Scientist: The target is the negative regulator GrlR from Acinetobacter: MKDGIFYVVFRNSGHGFGEGTVVINNNKINGGDPNHTYSGHIEDNLVKLTVHKHRKSALSIFDQESNYRINLTFQESGFGFSLKGHVEDNQNITIEADAKFIGELAI

The starting nanobody, numbered sequentially rather than by an antibody scheme, is: QVQLQESGGGLVQAGGSLRLSCAASGSNGYFYYWGWYRQAPGKQRELVAHSIRDFPDKYADSVKGRFTISRDNAKNTVYLQMNSLKPEDTAVYYCNAYRRIDFGRWASYWGQGTQVTVSS

Here is the predicted structure of the unmutated complex.
Amino acid sequence: MKDGIFYVVFRNSGHGFGEGTVVINNNKINGGDPNHTYSGHIEDNLVKLTVHKHRKSALSIFDQESNYRINLTFQESGFGFSLKGHVEDNQNITIEADAKFIGELAI
Amino acid sequence: QVQLQESGGGLVQAGGSLRLSCAASGSNGYFYYWGWYRQAPGKQRELVAHSIRDFPDKYADSVKGRFTISRDNAKNTVYLQMNSLKPEDTAVYYCNAYRRIDFGRWASYWGQGTQVTVSS
């Protein structure tokens, strides 16, 4: 993944949907949306994220958890990246995401 | 109440074509995401194609070059053109859609499915 600012949409197969912004810098990922923050890193084609729910919302993918980890694999796809994975401790909770480059980082 | 209704399924010979439609009723809201999923007997449901506002359309590897997703936002309808159909495309096809209802809140909808059967 190249460094930059990305717009992300994510979903859990009909259970939940969200959109957010992430910053990728030197294999580190940080970002958020109206309900969550994301932080983690990239190793090869694997993204390891911690998701923290910062807002009480019925729209969280995993309503009762304050923090959870997700592991995503990614591949380059046209204008961005496609990502697919699971909550680390629950293989039944699948996550799909799509990321689009929207800007360069400040120097 | 928002409801999604699929149509256009049926029986077709291998190499043939079908066009699926999925129309939303009960709302004039805009749907940010439309997806087509399919489920064959004894298998897990899989993504076939999706259309996300401001993103390129995405396809499963098994259908790239054969299937095309499109949408008509004025009619709250999504389509799936399926060409060069193969027996392994046999499944129940479901549409899924998401719409924003408030800041940080989204509603999810599923259709009841339409059967596609491809005979060899």
């Amino acid at each position: 993944m190249k460094d930059g600012i990305f717009y992300v949409v994510f979903r859990n197969s009909g259970h939940g949907f969200g959109e957010g912004t992430v910053v990728i810098n030197n294999n580190k990922i940080n970002g958020g949306d109206p309900n969550h923050t994301y932080s983690g890193h990239i190793e090869d084609n694997l993204v390891k994220l911690t998701v923290h729910k910062h807002r009480k919302s019925a729209l969280s993918i995993f309503d009762q958890e304050s923090n959870y980890r997700i592991n995503l694999t990614f591949q380059e796809s046209g204008f961005g990246f496609s990502l697919k994975g699971h909550v680390e401790d629950n293989q039944n909770i699948t996550i799909e995401a799509d990321a689009k480059f929207i800007g360069e980082l400040a120097i | 109440q928002v409801q999604l209704q699929e149509s256009g399924g049926g029986l077709v010979q291998a190499g043939g074509s079908l066009r699926l439609s999925c129309a939303a009723s009960g709302s004039n809201g805009y749907f940010y995401y439309w997806g087509w999923y399919r489920q064959a007997p004894g298998k897990q449901r899989e993504l076939v194609a999706h259309s996300i506002r401001d993103f390129p359309d995405k396809y499963a590897d098994s259908v790239k070059g054969r299937f095309t997703i499109s949408r008509d936002n004025a009619k709250n309808t999504v389509y799936l053109q399926m060409n060069s159909l193969k027996p392994e495309d046999t499944a129940v096809y479901y549409c899924n859609a998401y719409r924003r209802i408030d800041f940080g809140r989204w509603a999810s909808y599923w259709g009841q499915g339409t059967q596609v059967t491809v005979s060899s």

Colleague: Everything we say about structures and binding comes from computed predictions, not measurements.

Scientist: What happens if we change the binder's aspartate 54 to alanine? This CDR2 residue makes a backbone hydrogen bond with target Lys100.

Colleague: The substitution is predicted to be tolerated, with no real gain, so the starting design remains the baseline. Ala54 keeps the bond, which apparently needs no carboxylate. Binder Phe55 gains contact with target Phe79, while binder Tyr32 loses its hydrogen bond to target Tyr7.

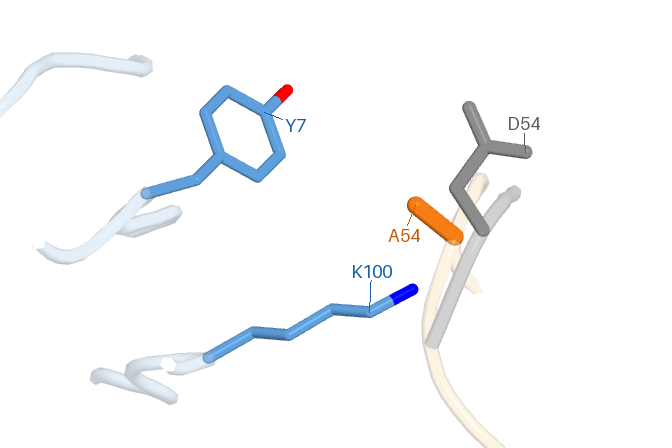
Aspartate 54 to alanine, with the old side chain gray, the new one orange, and target Tyr7 and Lys100 blue. In every panel, a dashed line is a polar contact in that particular model; the text counts only contacts that most of the models share.

Scientist: How about tyrosine 32 to methionine in CDR1, with phenylalanine 103 to tryptophan in CDR3? Tyr32 bonds to target Tyr7 and rests on Phe17. Phe103 touches target Pro34 and makes a backbone hydrogen bond with Arg55.

Colleague: This pair is predicted to be advantageous and becomes the baseline. Met32 keeps the contact with target Phe17 but drops the Tyr7 bond, and Trp103 retains both its partners. The contacts don't explain the gain or show which substitution supplies it.

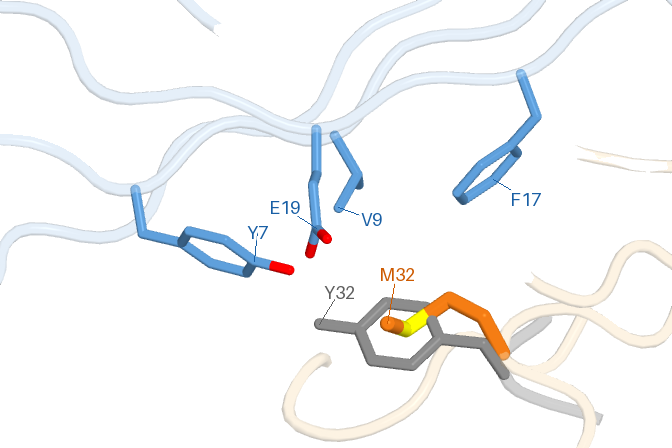
Tyrosine 32 to methionine, beside target Tyr7, Val9, Phe17 and Glu19.

Scientist: In CDR2, take aspartate 54 to asparagine and lysine 58 to glycine. Asp54 bonds to target Lys100, and in this baseline Lys58 has a hydrogen bond to target Ser82 and a salt bridge to Asp98.

Colleague: That mutant is predicted to be damaging and is set aside. Asn54 has no stable partner, and Gly58 only grazes target Gly78 and Phe79. The binder shifts, gaining contacts at target Phe79 and Asp98 but losing others at Val9, Arg11 and Phe17. Losing the lysine's charge or adding glycine's flexibility may contribute.

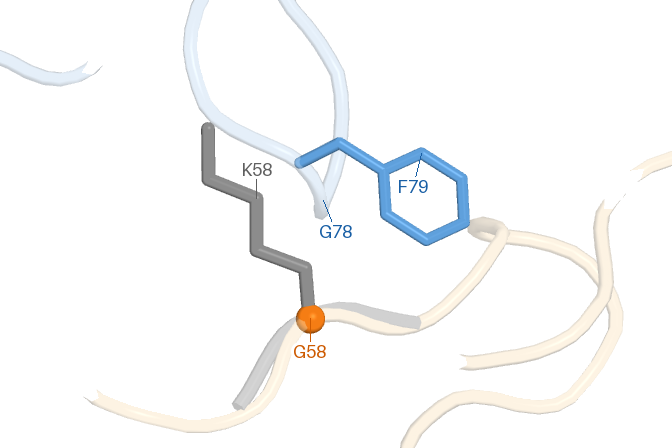
Lysine 58 to glycine near target Gly78 and Phe79, with the old binder laid onto the new pose.

Scientist: And aspartate 54 to proline with serine 108 to aspartate? Asp54 has its backbone bond, and Ser108, in CDR3, hydrogen-bonds to the backbone of target Gly14.

Colleague: Together they are predicted to be severely damaging, so the baseline stands. The binder has no reliable placement. Proline might distort CDR2, or the new charge might sit poorly against the target's backbone.

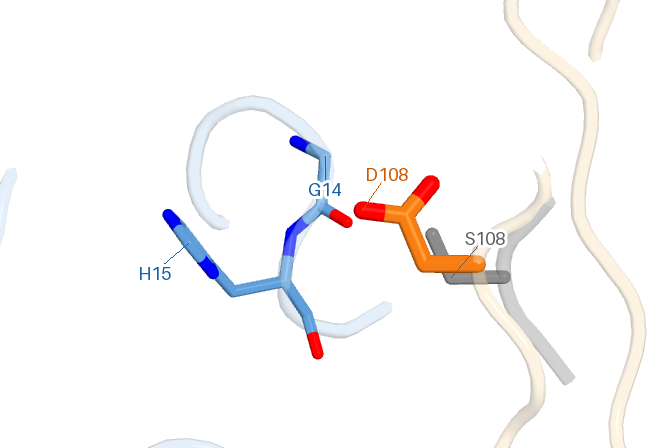
Serine 108 to aspartate, laid onto the baseline pose beside target Gly14 and His15.

Scientist: What about tyrosine 98 to histidine in CDR3? The tyrosine lies against target Arg11, Gly14, Gly16 and Phe17, and hydrogen-bonds to the backbone from Gly14 to Gly16.

Colleague: It is predicted to be advantageous, and His98 joins the baseline. It still touches target Gly14, Gly16 and Phe17 but makes none of those hydrogen bonds, and binder Ser108 loses its bond too. A smaller ring may fit this glycine-rich stretch more comfortably.

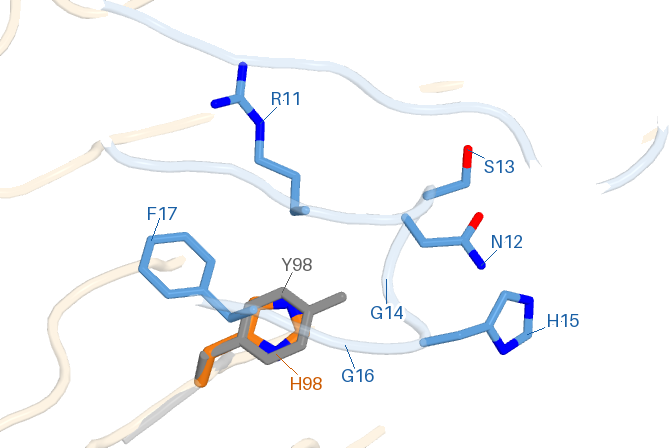
Tyrosine 98 to histidine, along the target stretch from Arg11 to Phe17.

Scientist: Consider tyrosine 33 to leucine in CDR1 and phenylalanine 55 to methionine in CDR2. Tyr33 meets target Arg11 and Phe17, while Phe55 covers target Tyr7, Val9, Phe79, Asp98, Ala99 and Lys100.

Colleague: The combination is predicted to be highly damaging, and neither is kept. No dependable binding arrangement emerges. Both replacements are hydrophobic, so the flat ring shape may matter at one or both sites.

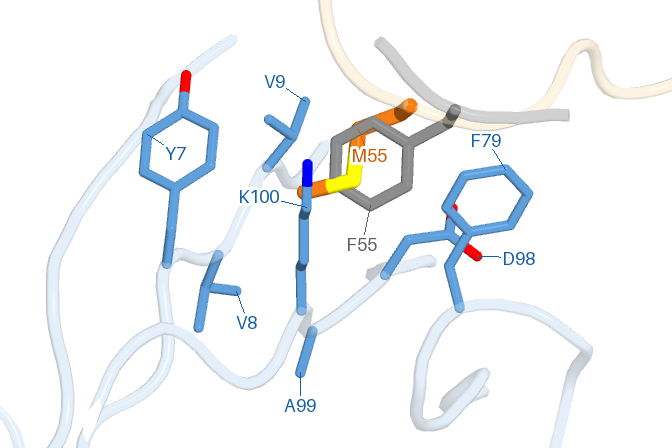
Phenylalanine 55 to methionine, among target Tyr7, Val9, Phe79 and Lys100.

Scientist: What does tryptophan 106 to asparagine do? That CDR3 ring spans target Phe17, Gly18 and Glu19.

Colleague: It is predicted to be strongly damaging, so the baseline is unchanged. Asn106 reaches only target Phe17, and binder Trp103, Gly104 and Trp110 lose hydrogen bonds. A small polar group probably cannot cover the strand surface that the target's glycine leaves open.

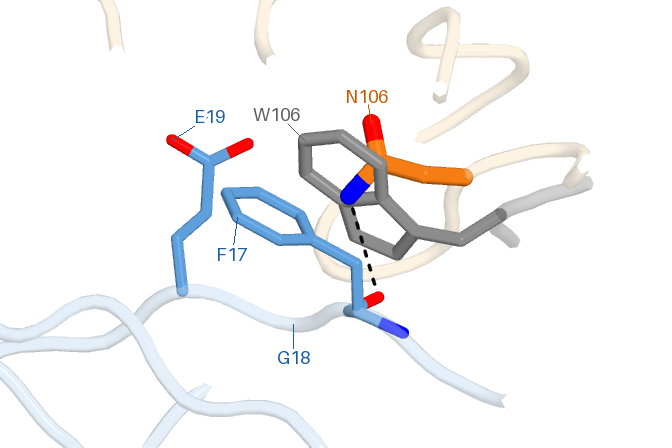
Tryptophan 106 to asparagine, over target Phe17, Gly18 and Glu19.

Scientist: Suppose we pair isoleucine 52 to serine with phenylalanine 55 to tyrosine. Both CDR2 residues touch target Val9, and Phe55 also covers the surrounding patch.

Colleague: This mutant is predicted to be very damaging and is dropped. It cannot be placed with confidence. Each substitution brings a hydroxyl to a largely hydrophobic contact, which may be costly to bury.

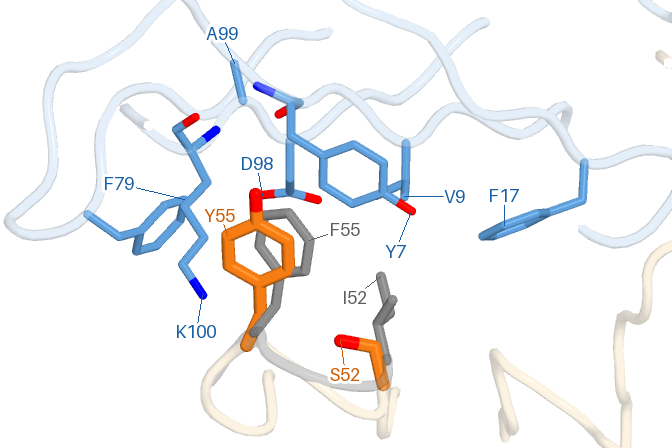
Isoleucine 52 to serine and phenylalanine 55 to tyrosine, laid onto the baseline pose near target Tyr7, Val9 and Phe79.

Scientist: In CDR3, how do arginine 105 to threonine and tryptophan 106 to phenylalanine fare? Arg105 has no consistent partner, and Trp106 covers target Phe17 through Glu19.

Colleague: They are predicted to be advantageous, and both enter the baseline. Phe106 covers the same residues, while Thr105 brushes target Asn35. Binder Tyr37 gains a hydrogen bond to the target's Gly14 backbone, binder Lys58 pairs with target Glu96, and binder Trp103 reaches target Glu19. Backbone bonds to target Arg55 and Asn35 disappear. A compact ring may let the loop settle differently, though either substitution could be responsible.

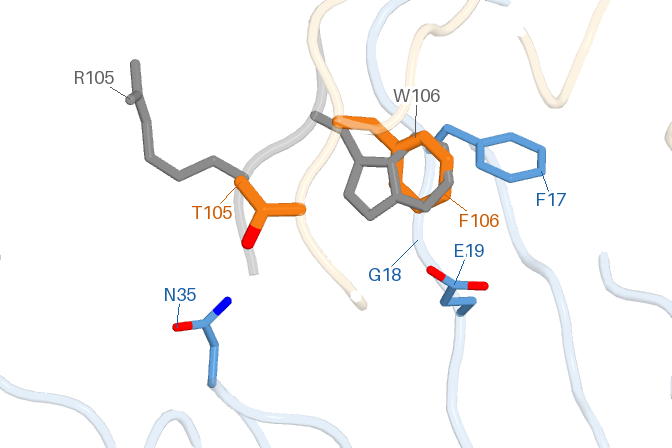
Arginine 105 to threonine and tryptophan 106 to phenylalanine, with target Phe17, Gly18, Glu19 and Asn35.

Scientist: What of histidine 98 to tyrosine plus threonine 105 to asparagine? His98 rests on target Gly14, Gly16 and Phe17, and Thr105 just reaches target Asn35.

Colleague: That is predicted to be damaging, and the baseline holds. Tyr98 regains its bonds to the target backbone, and Asn105 bonds to target Asn35 and touches Leu59. However, binder Tyr33, Tyr37 and Lys58 lose their respective interactions with target Arg11, Gly14 and Glu96. The new contacts may not repay those losses.

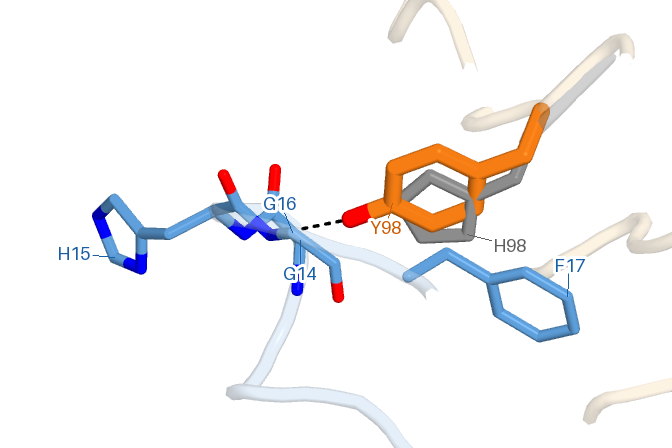
Histidine 98 to tyrosine, beside target Gly14 through Phe17.

Scientist: Now take methionine 32 to phenylalanine and serine 108 to glutamine. Met32 leans on target Phe17, and Ser108 skims target Gly14 through Gly16.

Colleague: The pair is predicted to be severely damaging and isn't carried forward. Phe32 adds contact with target Tyr7, and Gln108 bonds to the backbone of target His15. Yet binder Tyr33 leaves target Arg11, and binder Asn96 and His98 lose their hold on target Gly14. Added bulk may push these neighbours out of place.

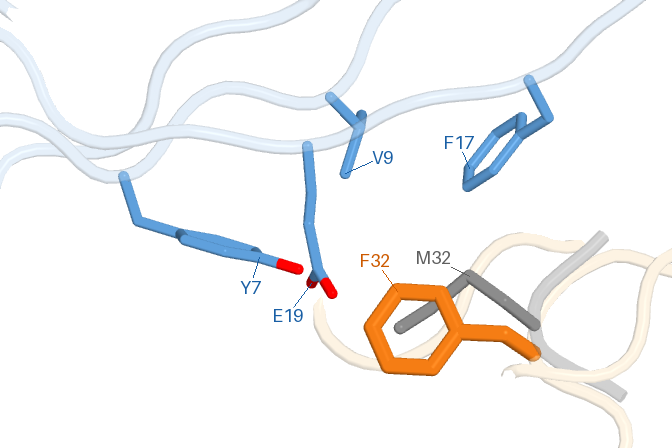
Methionine 32 to phenylalanine, near target Tyr7, Val9, Phe17 and Glu19.

Scientist: And isoleucine 52 to leucine with phenylalanine 55 to lysine? Ile52 touches target Val9, while Phe55 sits among target Tyr7, Val9, Phe79, Asp98 and Lys100.

Colleague: These are predicted to be highly damaging, so neither stays. No convincing complex forms in the model. A positive charge plausibly suits neither the hydrophobic patch nor target Lys100, although leucine's different branching could also matter.

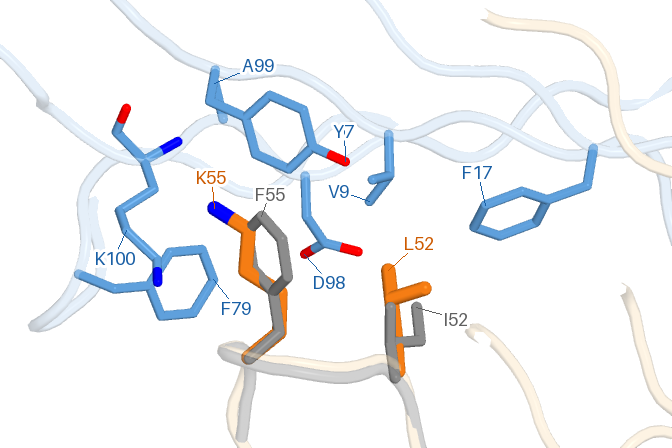
Isoleucine 52 to leucine and phenylalanine 55 to lysine, laid onto the baseline pose by target Val9, Phe79 and Lys100.

Scientist: How about lysine 58 to isoleucine and phenylalanine 106 to proline? Lys58 forms a salt bridge with target Glu96 but lies near the like-charged Arg11. Phe106 covers target Phe17 through Glu19.

Colleague: The mutant is predicted to be strongly damaging, leaving the baseline as it is. Its position on the target is uncertain. The missing salt bridge, the missing ring or proline's constraint on the loop could each contribute.

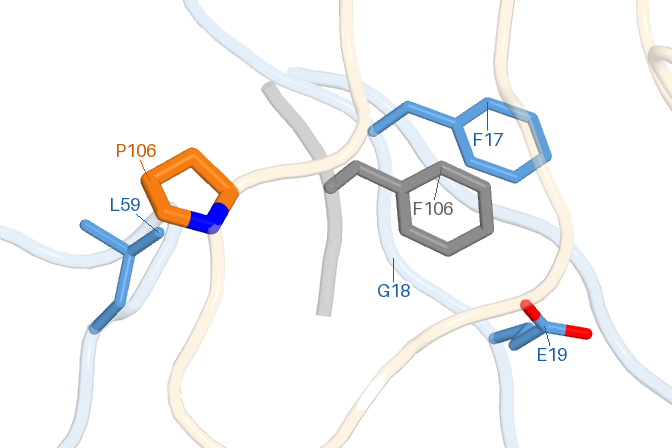
Phenylalanine 106 to proline, with target Phe17, Gly18, Glu19 and Leu59.

Scientist: What follows from phenylalanine 55 to valine and asparagine 96 to tyrosine? Phe55 occupies the patch around target Val9, and Asn96, in CDR3, bonds to the backbone of target Gly14.

Colleague: They are predicted to be very damaging and are discarded. There is no trustworthy pose to inspect, but valine may be too short for the patch, and tyrosine may crowd the target's loop.

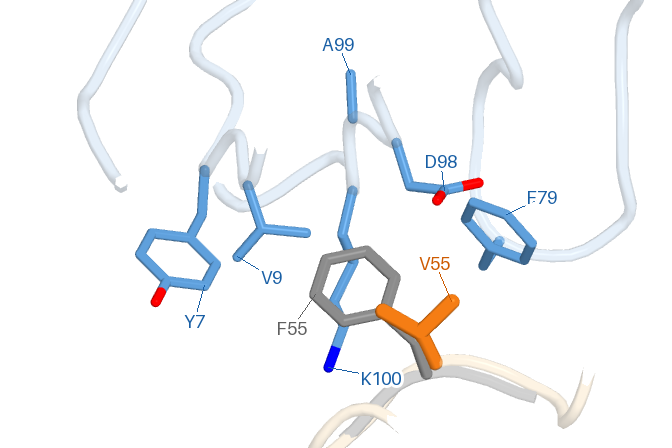
Phenylalanine 55 to valine, laid onto the baseline pose among target Tyr7, Val9 and Phe79.

Scientist: Consider phenylalanine 106 to leucine with serine 108 to tyrosine. Phe106 lies along target Phe17 through Glu19, and Ser108 lightly meets target Gly14 through Gly16.

Colleague: This combination is predicted to be severely damaging, so we keep the baseline. The binder moves, Leu106 makes only glancing contact, and Tyr108 rests on target Leu59. Contacts with target Arg11 and Gly14 are lost, as in the Gln108 mutant, which suggests that bulk at binder position 108 is part of the trouble.

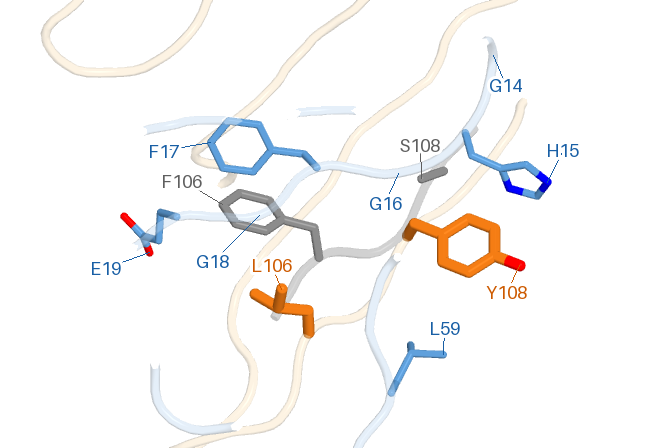
Phenylalanine 106 to leucine and serine 108 to tyrosine, with target Gly14 through Glu19 and Leu59.

Scientist: What about histidine 98 to tyrosine alone, where His98 touches target Gly14, Gly16 and Phe17?

Colleague: By itself it is predicted to be damaging, and histidine stays. Tyr98 restores its bonds to the target backbone, but binder Asn96 loses its bond to target Gly14, and binder Trp103 leaves target Glu19 and Gly20. The longer side chain seems to make its bonds at its neighbours' expense.

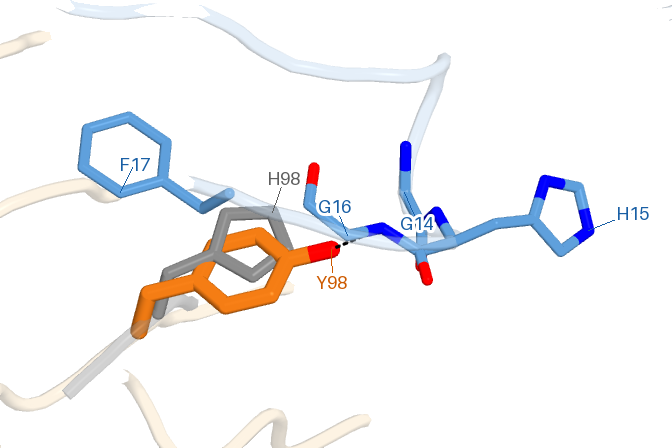
Histidine 98 to tyrosine, against target Gly14, His15, Gly16 and Phe17.

Scientist: Which design is best overall?

Colleague: The one carrying Met32, His98, Trp103, Thr105 and Phe106, a set predicted to be strongly advantageous over the start: QVQLQESGGGLVQAGGSLRLSCAASGSNGYFMYWGWYRQAPGKQRELVAHSIRDFPDKYADSVKGRFTISRDNAKNTVYLQMNSLKPEDTAVYYCNAHRRIDWGTFASYWGQGTQVTVSS

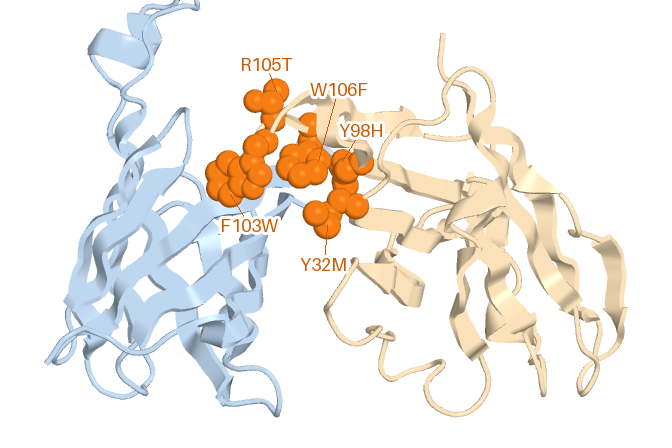
The whole final complex, with the target pale blue, the binder pale orange, and side chains that differ from the start as orange spheres.

Scientist: So what does this target want from a binder?

Colleague: The predictions favor rings and hydrophobic side chains laid across its strands. Binder Phe55 and Ile52 cover the patch around target Val9, and binder Met32 and Tyr33 meet target Phe17. An aromatic ring at binder position 106 spans target Phe17 through Glu19, with binder Trp103 extending the contact to target Pro34.

At the target's Gly14 loop, they favor histidine over tyrosine at binder position 98, with binder Tyr37, Asn96 and Trp110 bonding to the target backbone. Binder Lys58 and Arg100 add salt bridges to target Glu96 and Glu19, respectively.

They argue against losing the ring at binder position 106, replacing Phe55 or enlarging Ser108, though the last two warnings rest only on paired substitutions. They also discourage adding hydrogen bonds at the cost of neighbouring contacts.